# Substitutions in a nanobody designed against HypA

The target is the bacterial hydrogenase maturation factor HypA.

Target sequence: MAHEMSVAEAIAVTVLKSARGERAQKVETISLEIGELTFLNPEQVTFWLRELFKNSEASDAEISCKTVPAKVRCKVCDYEGPLEVKDDPLLHTTLPVFACPRCGRGGLEIVEGKDYVIRSIEILKDS

Starting nanobody (VHH), numbered sequentially rather than by an antibody scheme: DVQLVESGGGLVQPGGSLRLSCAASESSLSKYAIAWYRQGPGEQRELVAVISTDGRTDYADSVKGRFTISRDNAKNMVYLLMSNLRPEDTAVYYCNRNSLEPWGQGTQVTVSS

Here is the predicted structure of the unmutated complex.
């Protein structure tokens, strides 16, 4: 799957570009939030990040990765809460259930958990 | 400081094969994950394949099953074996450790009937 590889490369570029723009000596920590609805494997994202960071300003960075749960709002009954997610063994994937868990109707609006975010980057600069 | 040179591109018919090479002159490639990228006409550069320092690989969905990235640390080379080529694989191909390092000239791959 190119998804984790492509996401890791995009994150690595953003981190290194930011550090170089600040003239950082090294990157110390990187805090990531990965939305549940991205369906990314955080362990694979961090594996490729560490590989892409080798021999760079971020080679020793501590990477913290936190999953953000899906949160939805039903336009019909005003339910607000988690989205049902199930594994589909025939497709070897995880599929969201787009019916409202309270009223059973469609029309769910995603309010959290559909994206990944670089929450913070901590750097070390020479004085 | 990694300066990479791409080679092995050419004109091929659909279904054909090519092997691209990525060489470094002054640094050991074994210290880096290395990726192949491509840029088609009027398109953004995209990540195609990556190989880790310990030889694990991953691929863009569009090339999975048709392309194979490999490394030979003794020869200080990384390769991209492209099989069953399609017209949409037409692009300039680049190798790099990430998209912020200087790009080489790339190597042109053209697939046309």
């Amino acid at each position: 799957m190119a998804h984790e590889m492509s996401v890791a490369e995009a994150i690595a570029v953003t981190v290194l570009k930011s550090a170089r723009g600040e003239r950082a000596q090294k990157v110390e920590t990187i805090s990531l939030e990965i939305g549940e609805l991205t369906f990314l494997n955080p362990e694979q994202v961090t594996f490729w990040l560490r590989e892409l960071f080798k021999n760079s300003e971020a080679s020793d960075a501590e990477i913290s990765c936190k999953t953000v749960p899906a949160k939805v709002r039903c336009k019909v009954c005003d339910y607000e809460g988690p989205l049902e997610v199930k594994d589909d063994p025939l497709l070897h994937t995880t599929l969201p259930v787009f019916a409202c868990p309270r009223c059973g109707r469609g029309g769910l609006e995603i309010v959290e958990g559909k994206d990944y975010v670089i929450r913070s980057i901590e750097i070390l600069k020479d004085s | 400081d990694v300066q990479l040179v791409e080679s092995g591109g050419g004109l091929v018919q659909p279904g054909g094969s090519l092997r691209l090479s990525c060489a470094a002159s002054e640094s050991s490639l074994s210290k880096y994950a290395i990726a192949w990228y491509r840029q088609g006409p009027g398109e953004q550069r995209e990540l195609v394949a990556v190989i880790s320092t310990d030889g694990r690989t991953d691929y863009a969905d569009s090339v999975k099953g048709r392309f194979t990235i490999s490394r030979d640390n003794a020869k200080n080379m990384v390769y991209l074996l492209m099989s069953n080529l399609r017209p949409e694989d037409t692009a300039v191909y680049y190798c790099n450790r990430n998209s912020l390092e200087p790009w080489g000239q790339g190597t042109q791959v053209t697939v046309s009937s």

All structures here are predicted, and every binding outcome is computed from their interfaces rather than measured.

Step 1. T53R ranks far worse than the starting design, which serves as the parent sequence until a variant outranks it. In CDR2, Thr53 hydrogen-bonds to target Glu51 and Lys54. Arginine keeps the backbone hydrogen bond to Glu51 but loses both side-chain bonds and brings its positive charge close to Lys54. The lost bonds probably account for the drop, with repulsion adding to it.

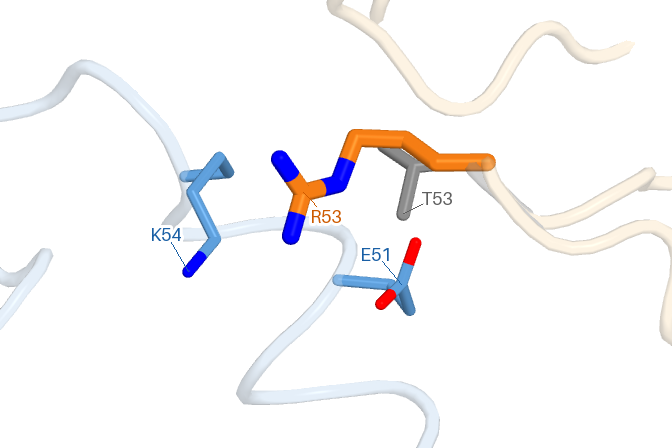
T53R beside target Glu51 and Lys54, with the old side chain in gray, the new one in orange and target residues in blue. Each close-up shows one of several predicted models, with close polar atoms joined by dashes; the text counts only contacts that most of the models share.

Step 2. L100S underperforms the parent sequence in silico. Leu100 in CDR3 lies against Val13, Leu16 and Lys17 on a target helix, whereas the small, polar serine finds no lasting partner. Binder Asn98 gains a hydrogen bond to the target backbone at Leu52, and binder Arg97 loses one at Lys54. Reduced nonpolar packing is the likely cost.

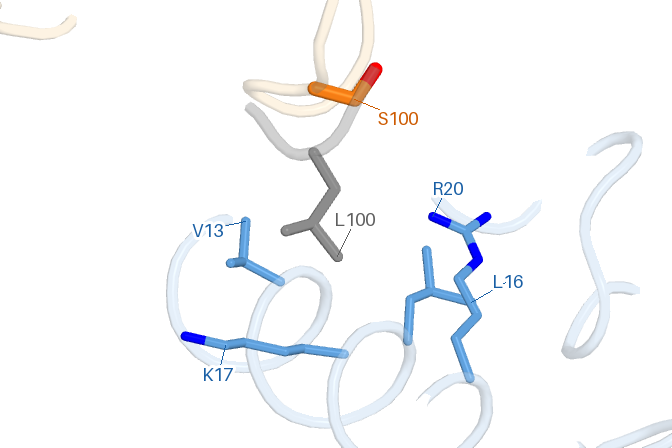
L100S with target Val13, Leu16, Lys17 and Arg20.

Step 3. S52T is predicted to impair binding severely. Ser52 in CDR2 sits against target Phe47, Trp48 and Glu51. Threonine adds only a methyl group, yet the variant cannot be placed reliably on HypA, suggesting that this site is sensitive to side-chain shape.

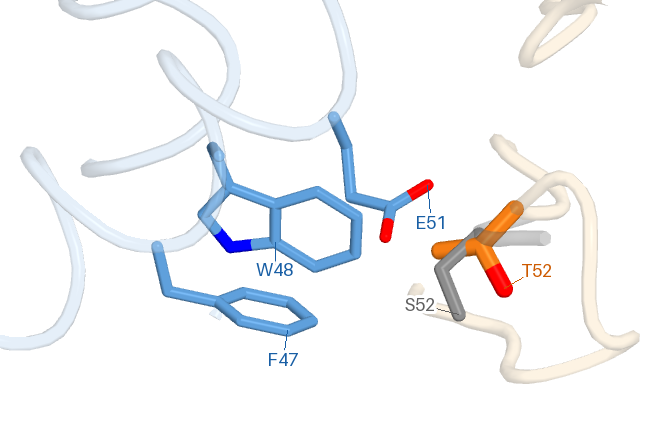
Target Phe47, Trp48 and Glu51 around S52T.

Step 4. E101D ranks far below the parent sequence. Glu101 in CDR3 only grazes target Arg20, and aspartate, one methylene shorter, makes no consistent contact. Binder Arg97 also loses its hydrogen bond to the target Lys54 backbone, and binder Leu100 leaves target Val13. Since the charge is unchanged, shorter reach or a shift in the loop may be responsible.

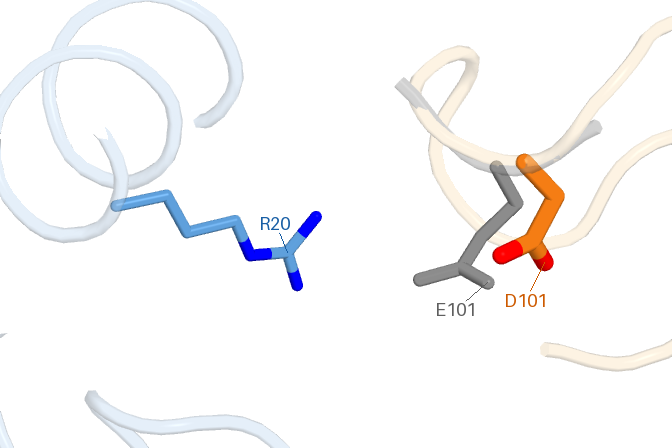
E101D with target Arg20.

Step 5. R56K/Y59R/N98D ranks worse. In CDR2, Lys56 rests on target Phe47 as arginine did, and position 59 remains at the fringe of target Ala2 and Met5. In CDR3, Asn98 brushes target Glu9, Leu16 and Leu52, while Asp98 brushes only Leu16. These small differences neither explain the result nor single out a substitution.

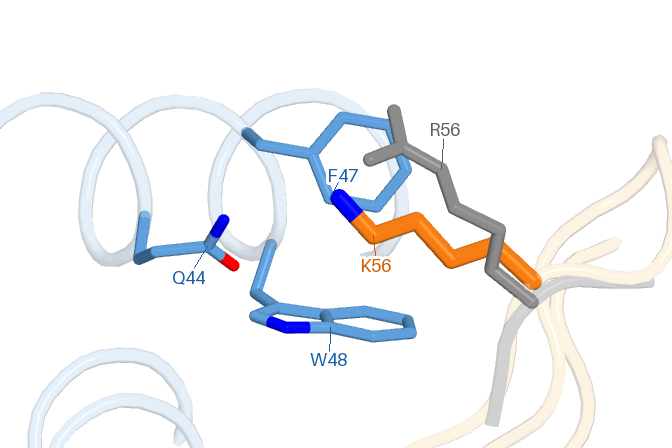
R56K with target Gln44, Phe47 and Trp48.

Step 6. L100I underperforms by a wide margin in silico. Leucine's packing against target Val13, Leu16 and Lys17 gives way to a complex too uncertain to interpret. Isoleucine is equally large and nonpolar but branches closer to the backbone, so shape appears to matter along with hydrophobicity.

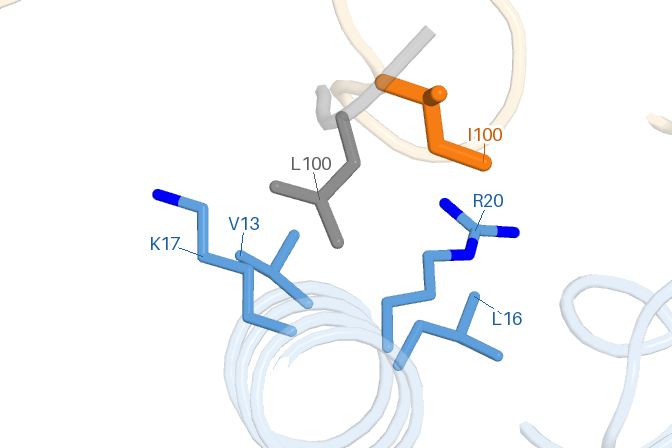
L100I beside target Val13, Leu16, Lys17 and Arg20.

Step 7. With S52P, the design ranks far worse, and no dependable binding mode emerges. Proline removes serine's hydroxyl and backbone NH and restricts the chain, which may distort CDR2 where it meets target Phe47, Trp48 and Glu51.

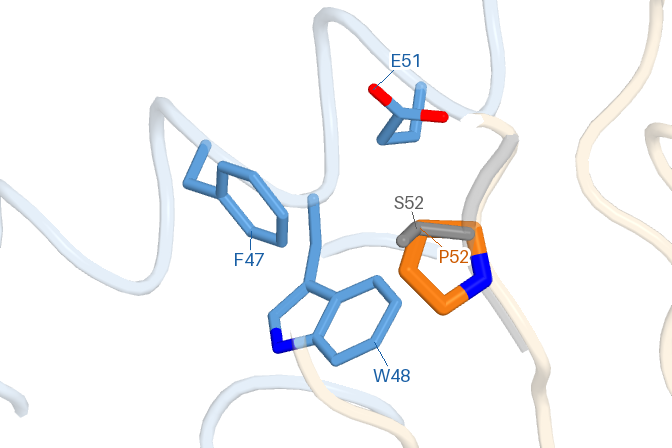
S52P with target Phe47, Trp48 and Glu51.

Step 8. A33G is predicted to impair binding. Ala33 in CDR1 sits against target Glu51, which glycine hardly reaches. The methyl group probably supplies a small but useful contact and may also limit backbone flexibility.

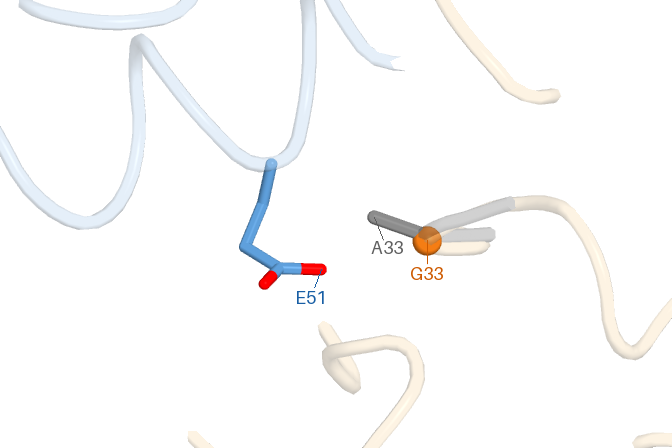
A33G beside target Glu51.

Step 9. T57L ranks far worse than the parent sequence. Thr57 in CDR2 has only marginal contact with target Trp48, yet the leucine variant has no reliable placement. The contacts do not explain so large an effect.

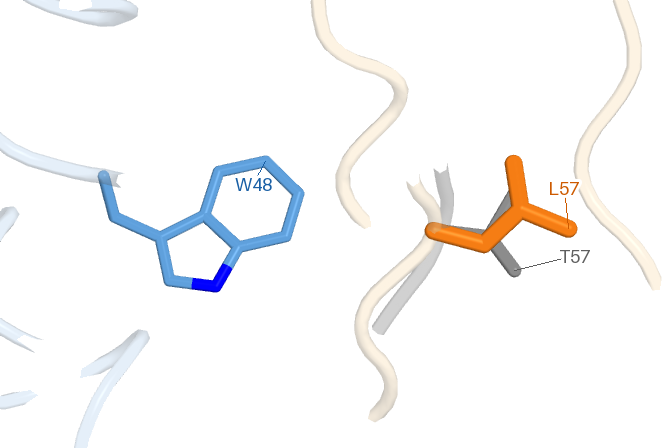
T57L near target Trp48, with the variant superimposed on the parent's pose.

Step 10. R56K/R97F/S99D strongly underperforms in silico, and its position on the target is uncertain. In the parent sequence, Arg56 meets target Phe47, Arg97 hydrogen-bonds to the target backbone at Lys54 and Asn55, and Ser99 hydrogen-bonds to target Glu9. A phenylalanine side chain cannot make arginine's bonds, and Asp99 would put a negative charge near Glu9. Either could contribute, but their effects are not separated.

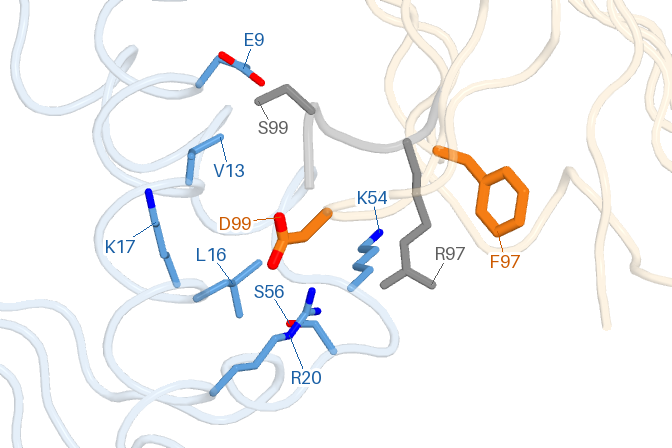
S99D and R97F superimposed on the parent's pose, with target residues including Glu9, Leu16, Arg20 and Lys54.

Step 11. T57I/D58E/N98R ranks about level with the parent sequence and is not carried forward. Ile57 has no persistent target contact, and Glu58 in CDR2 keeps target Trp48 while exchanging Met5 for Ala2. Arg98 hydrogen-bonds to the target backbone at Leu52 and Lys54 but approaches the like charge of target Arg20. Elsewhere, binder Thr53 and Ala60 gain packing with target Glu51 and Met1, respectively, while binder Ala33 loses Glu51 and binder Arg97 loses its bond to Lys54. Gains and losses plausibly cancel.

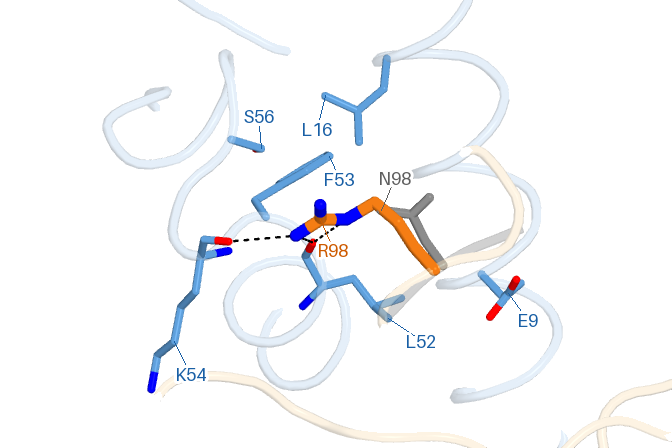
N98R with target Glu9, Leu16, Leu52, Phe53, Lys54 and Ser56.

Step 12. S99L outperforms the parent sequence in silico and is carried forward. Ser99 in CDR3 hydrogen-bonds to target Glu9 through both backbone and side chain. Leucine gives up these bonds and settles against target Ala12, Val13 and Leu52. Covering this nonpolar patch between helices apparently outweighs that cost, even though binder Arg97 also loses its bond to target Lys54 and binder Leu100 leaves Val13.

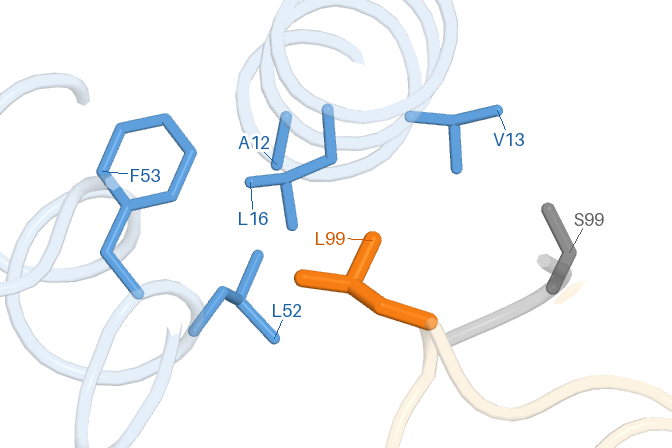
S99L with target Ala12, Val13, Leu16, Leu52 and Phe53, the earlier binder superimposed on the variant's pose.

Step 13. T53K/D58G/N98L ranks far worse than the new parent sequence and yields no trustworthy complex. Lysine replaces the threonine that bonds to target Glu51 and Lys54, and glycine removes the Asp58 side chain that lies on target Met5 and Trp48. Asn98 has no stable contact to lose in this parent. The resemblance to T53R makes T53K a suspect, although no substitution is isolated.

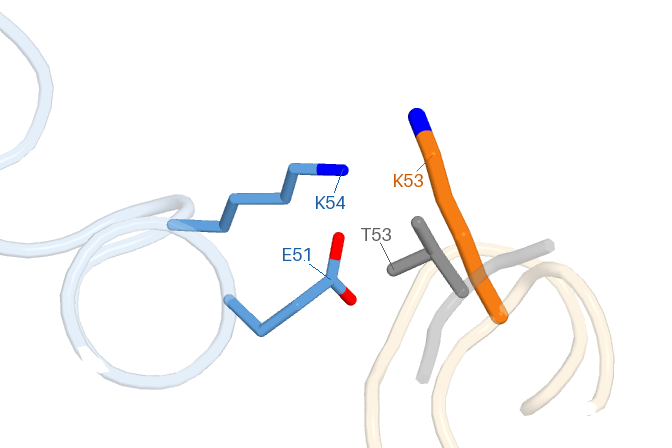
T53K beside target Glu51 and Lys54.

Step 14. S52R is predicted to impair binding greatly, and the model cannot dock the variant with confidence. A long, charged side chain probably fits poorly where the compact serine meets target Phe47, Trp48 and Glu51, despite the opposite charge on Glu51.

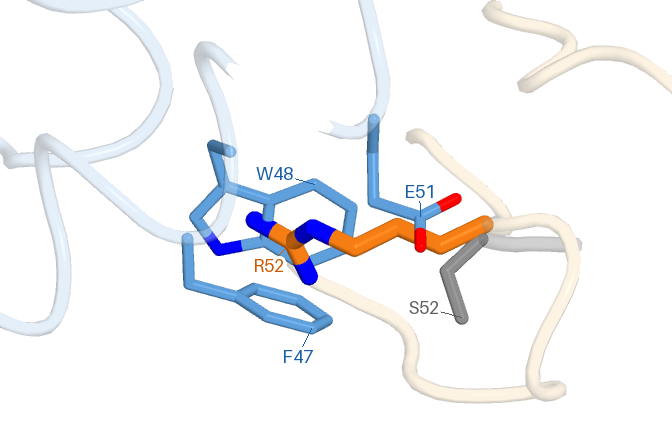
S52R superimposed on the parent's pose, with target Phe47, Trp48 and Glu51.

Step 15. S52G/T57A/D58Y falls far behind the parent sequence in silico. Gly52 loses target Phe47 and only skims Trp48 and Glu51, while position 57 stays peripheral. Tyr58 retains target Met5 and Trp48, adds Ala2 and hydrogen-bonds to Ser6. These additions do not rescue the combination, perhaps because the close fit of binder Ser52 is gone.

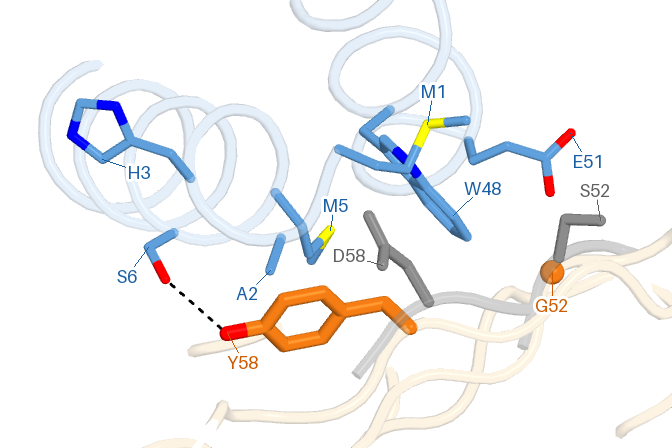
D58Y and S52G with target residues including Ala2, Met5, Ser6, Trp48 and Glu51.

Step 16. V50M is predicted to improve binding and joins S99L in the parent sequence. Val50 in CDR2 contacts target Met5 and Trp48, whereas methionine contacts Trp48 and Leu52. Its longer, flexible side chain seems to fill this hydrophobic surface more fully.

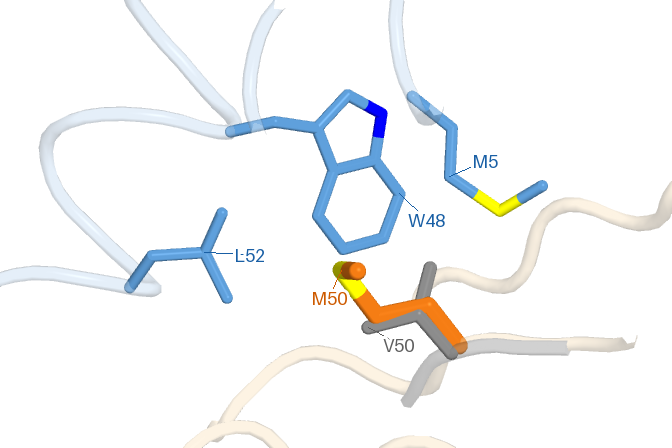
V50M with target Met5, Trp48 and Leu52.

Step 17. T53N ranks far worse. Asparagine keeps the backbone hydrogen bond to target Glu51 and a bond to target Lys54, but loses threonine's side-chain bond to Glu51 and its packing against both residues. The backbone of binder Lys31 also loses its bond to target Asn55. Relief of a like-charge approach between binder Asp54 and Glu51 does not compensate. As with T53R, the side-chain bond to Glu51 looks important.

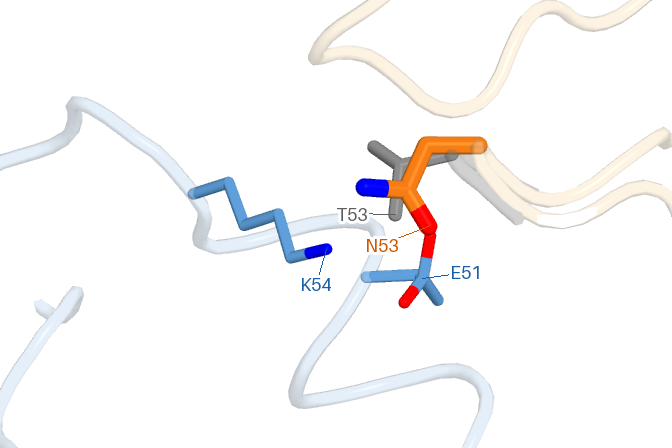
Target Glu51 and Lys54 around T53N.

Step 18. Y32A/S52L/Y59H underperforms heavily in silico. In CDR1, Ala32 lacks tyrosine's contact with target Asn55. Leu52 still meets target Phe47, Trp48 and Glu51, but binder Ala33 loses Glu51, and binder Thr53 loses both its backbone bond to Glu51 and its packing with target Lys54. His59 remains marginal, and binder Asp58 gains contact with target Ala2. Leucine's bulk may displace its neighbors, although the missing tyrosine could also matter.

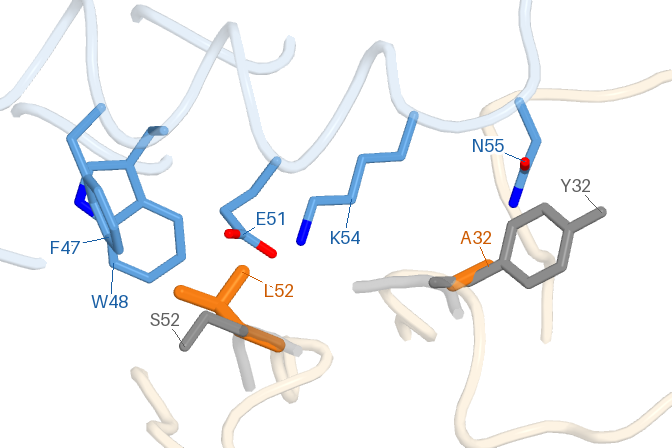
S52L and Y32A with target Phe47, Trp48, Glu51, Lys54 and Asn55.

Step 19. D58E/N98L/L99S ranks better than the parent sequence and is retained. Glu58 keeps aspartate's packing with target Met5 and Trp48 and adds hydrogen bonds to Trp48 and the target backbone at Glu4 and Met5, despite the nearby charge of Glu4. Leu98 covers target Glu9, Ala12, Val13 and Leu52, where asparagine had no lasting contact, and so takes over the surface held by Leu99. The restored Ser99 again hydrogen-bonds to Glu9. CDR3 thus combines nonpolar packing with polar anchoring, though its contribution cannot be separated from that of Glu58.

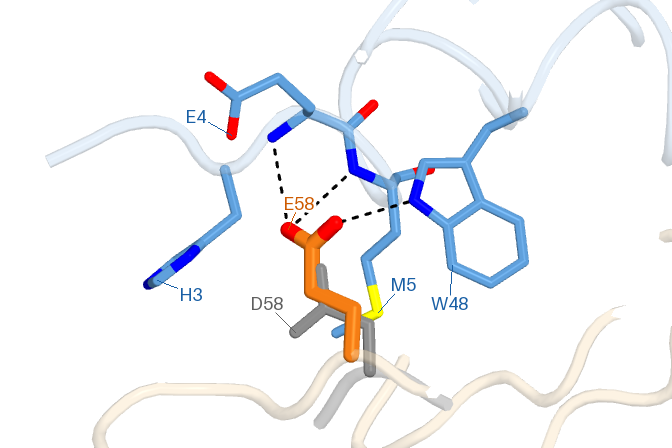
D58E with target His3, Glu4, Met5 and Trp48.

The best design overall is V50M/D58E/N98L, with position 99 back to serine. It ranks far better than the starting design, and its interface is predicted with confidence.

Final sequence: DVQLVESGGGLVQPGGSLRLSCAASESSLSKYAIAWYRQGPGEQRELVAMISTDGRTEYADSVKGRFTISRDNAKNMVYLLMSNLRPEDTAVYYCNRLSLEPWGQGTQVTVSS

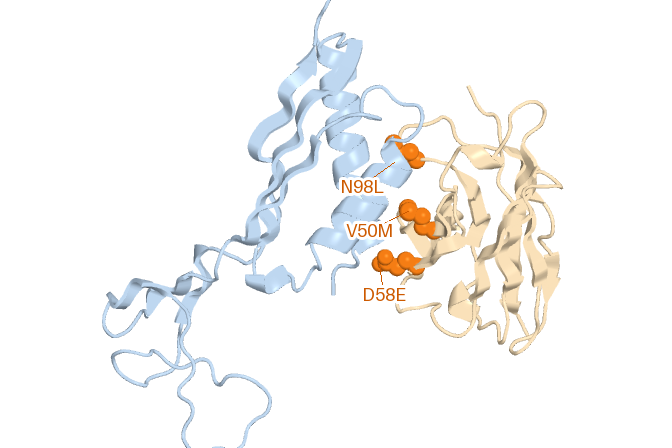
The final complex, with HypA in pale blue, the nanobody in pale orange and side chains that differ from the start as orange spheres.

The predictions favor a binder that covers HypA's nonpolar helical surface with suitably shaped hydrophobic side chains. Met50 lies over target Met5, Trp48 and Leu52, Leu98 over target Ala12, Val13 and Leu52, and Leu100 over target Leu16 and Lys17. Leucine at 99 can also cover Ala12 and Val13, but placing it at 98 leaves Ser99 free to join framework Tyr37 in hydrogen-bonding to target Glu9.

Around this core, they favor a close fit at target Glu51, provided by binder Ala33, a compact Ser52 and a hydrogen-bonding Thr53. Binder Tyr32 and the Lys31 backbone engage target Asn55. Glutamate suits binder position 101, where it forms a salt bridge with target Arg20 in the final model. It also appears to suit position 58, reaching the target's N-terminal backbone, although D58E is tested only in combination.

The predictions argue against replacing binder Ser52 or Thr53, trimming Ala33 or Glu101, exchanging Leu100 for serine or isoleucine, and placing leucine at 57. Even conservative substitutions such as S52T, L100I and E101D carry large predicted costs, so this surface appears to select for side-chain length and branching as well as chemical class.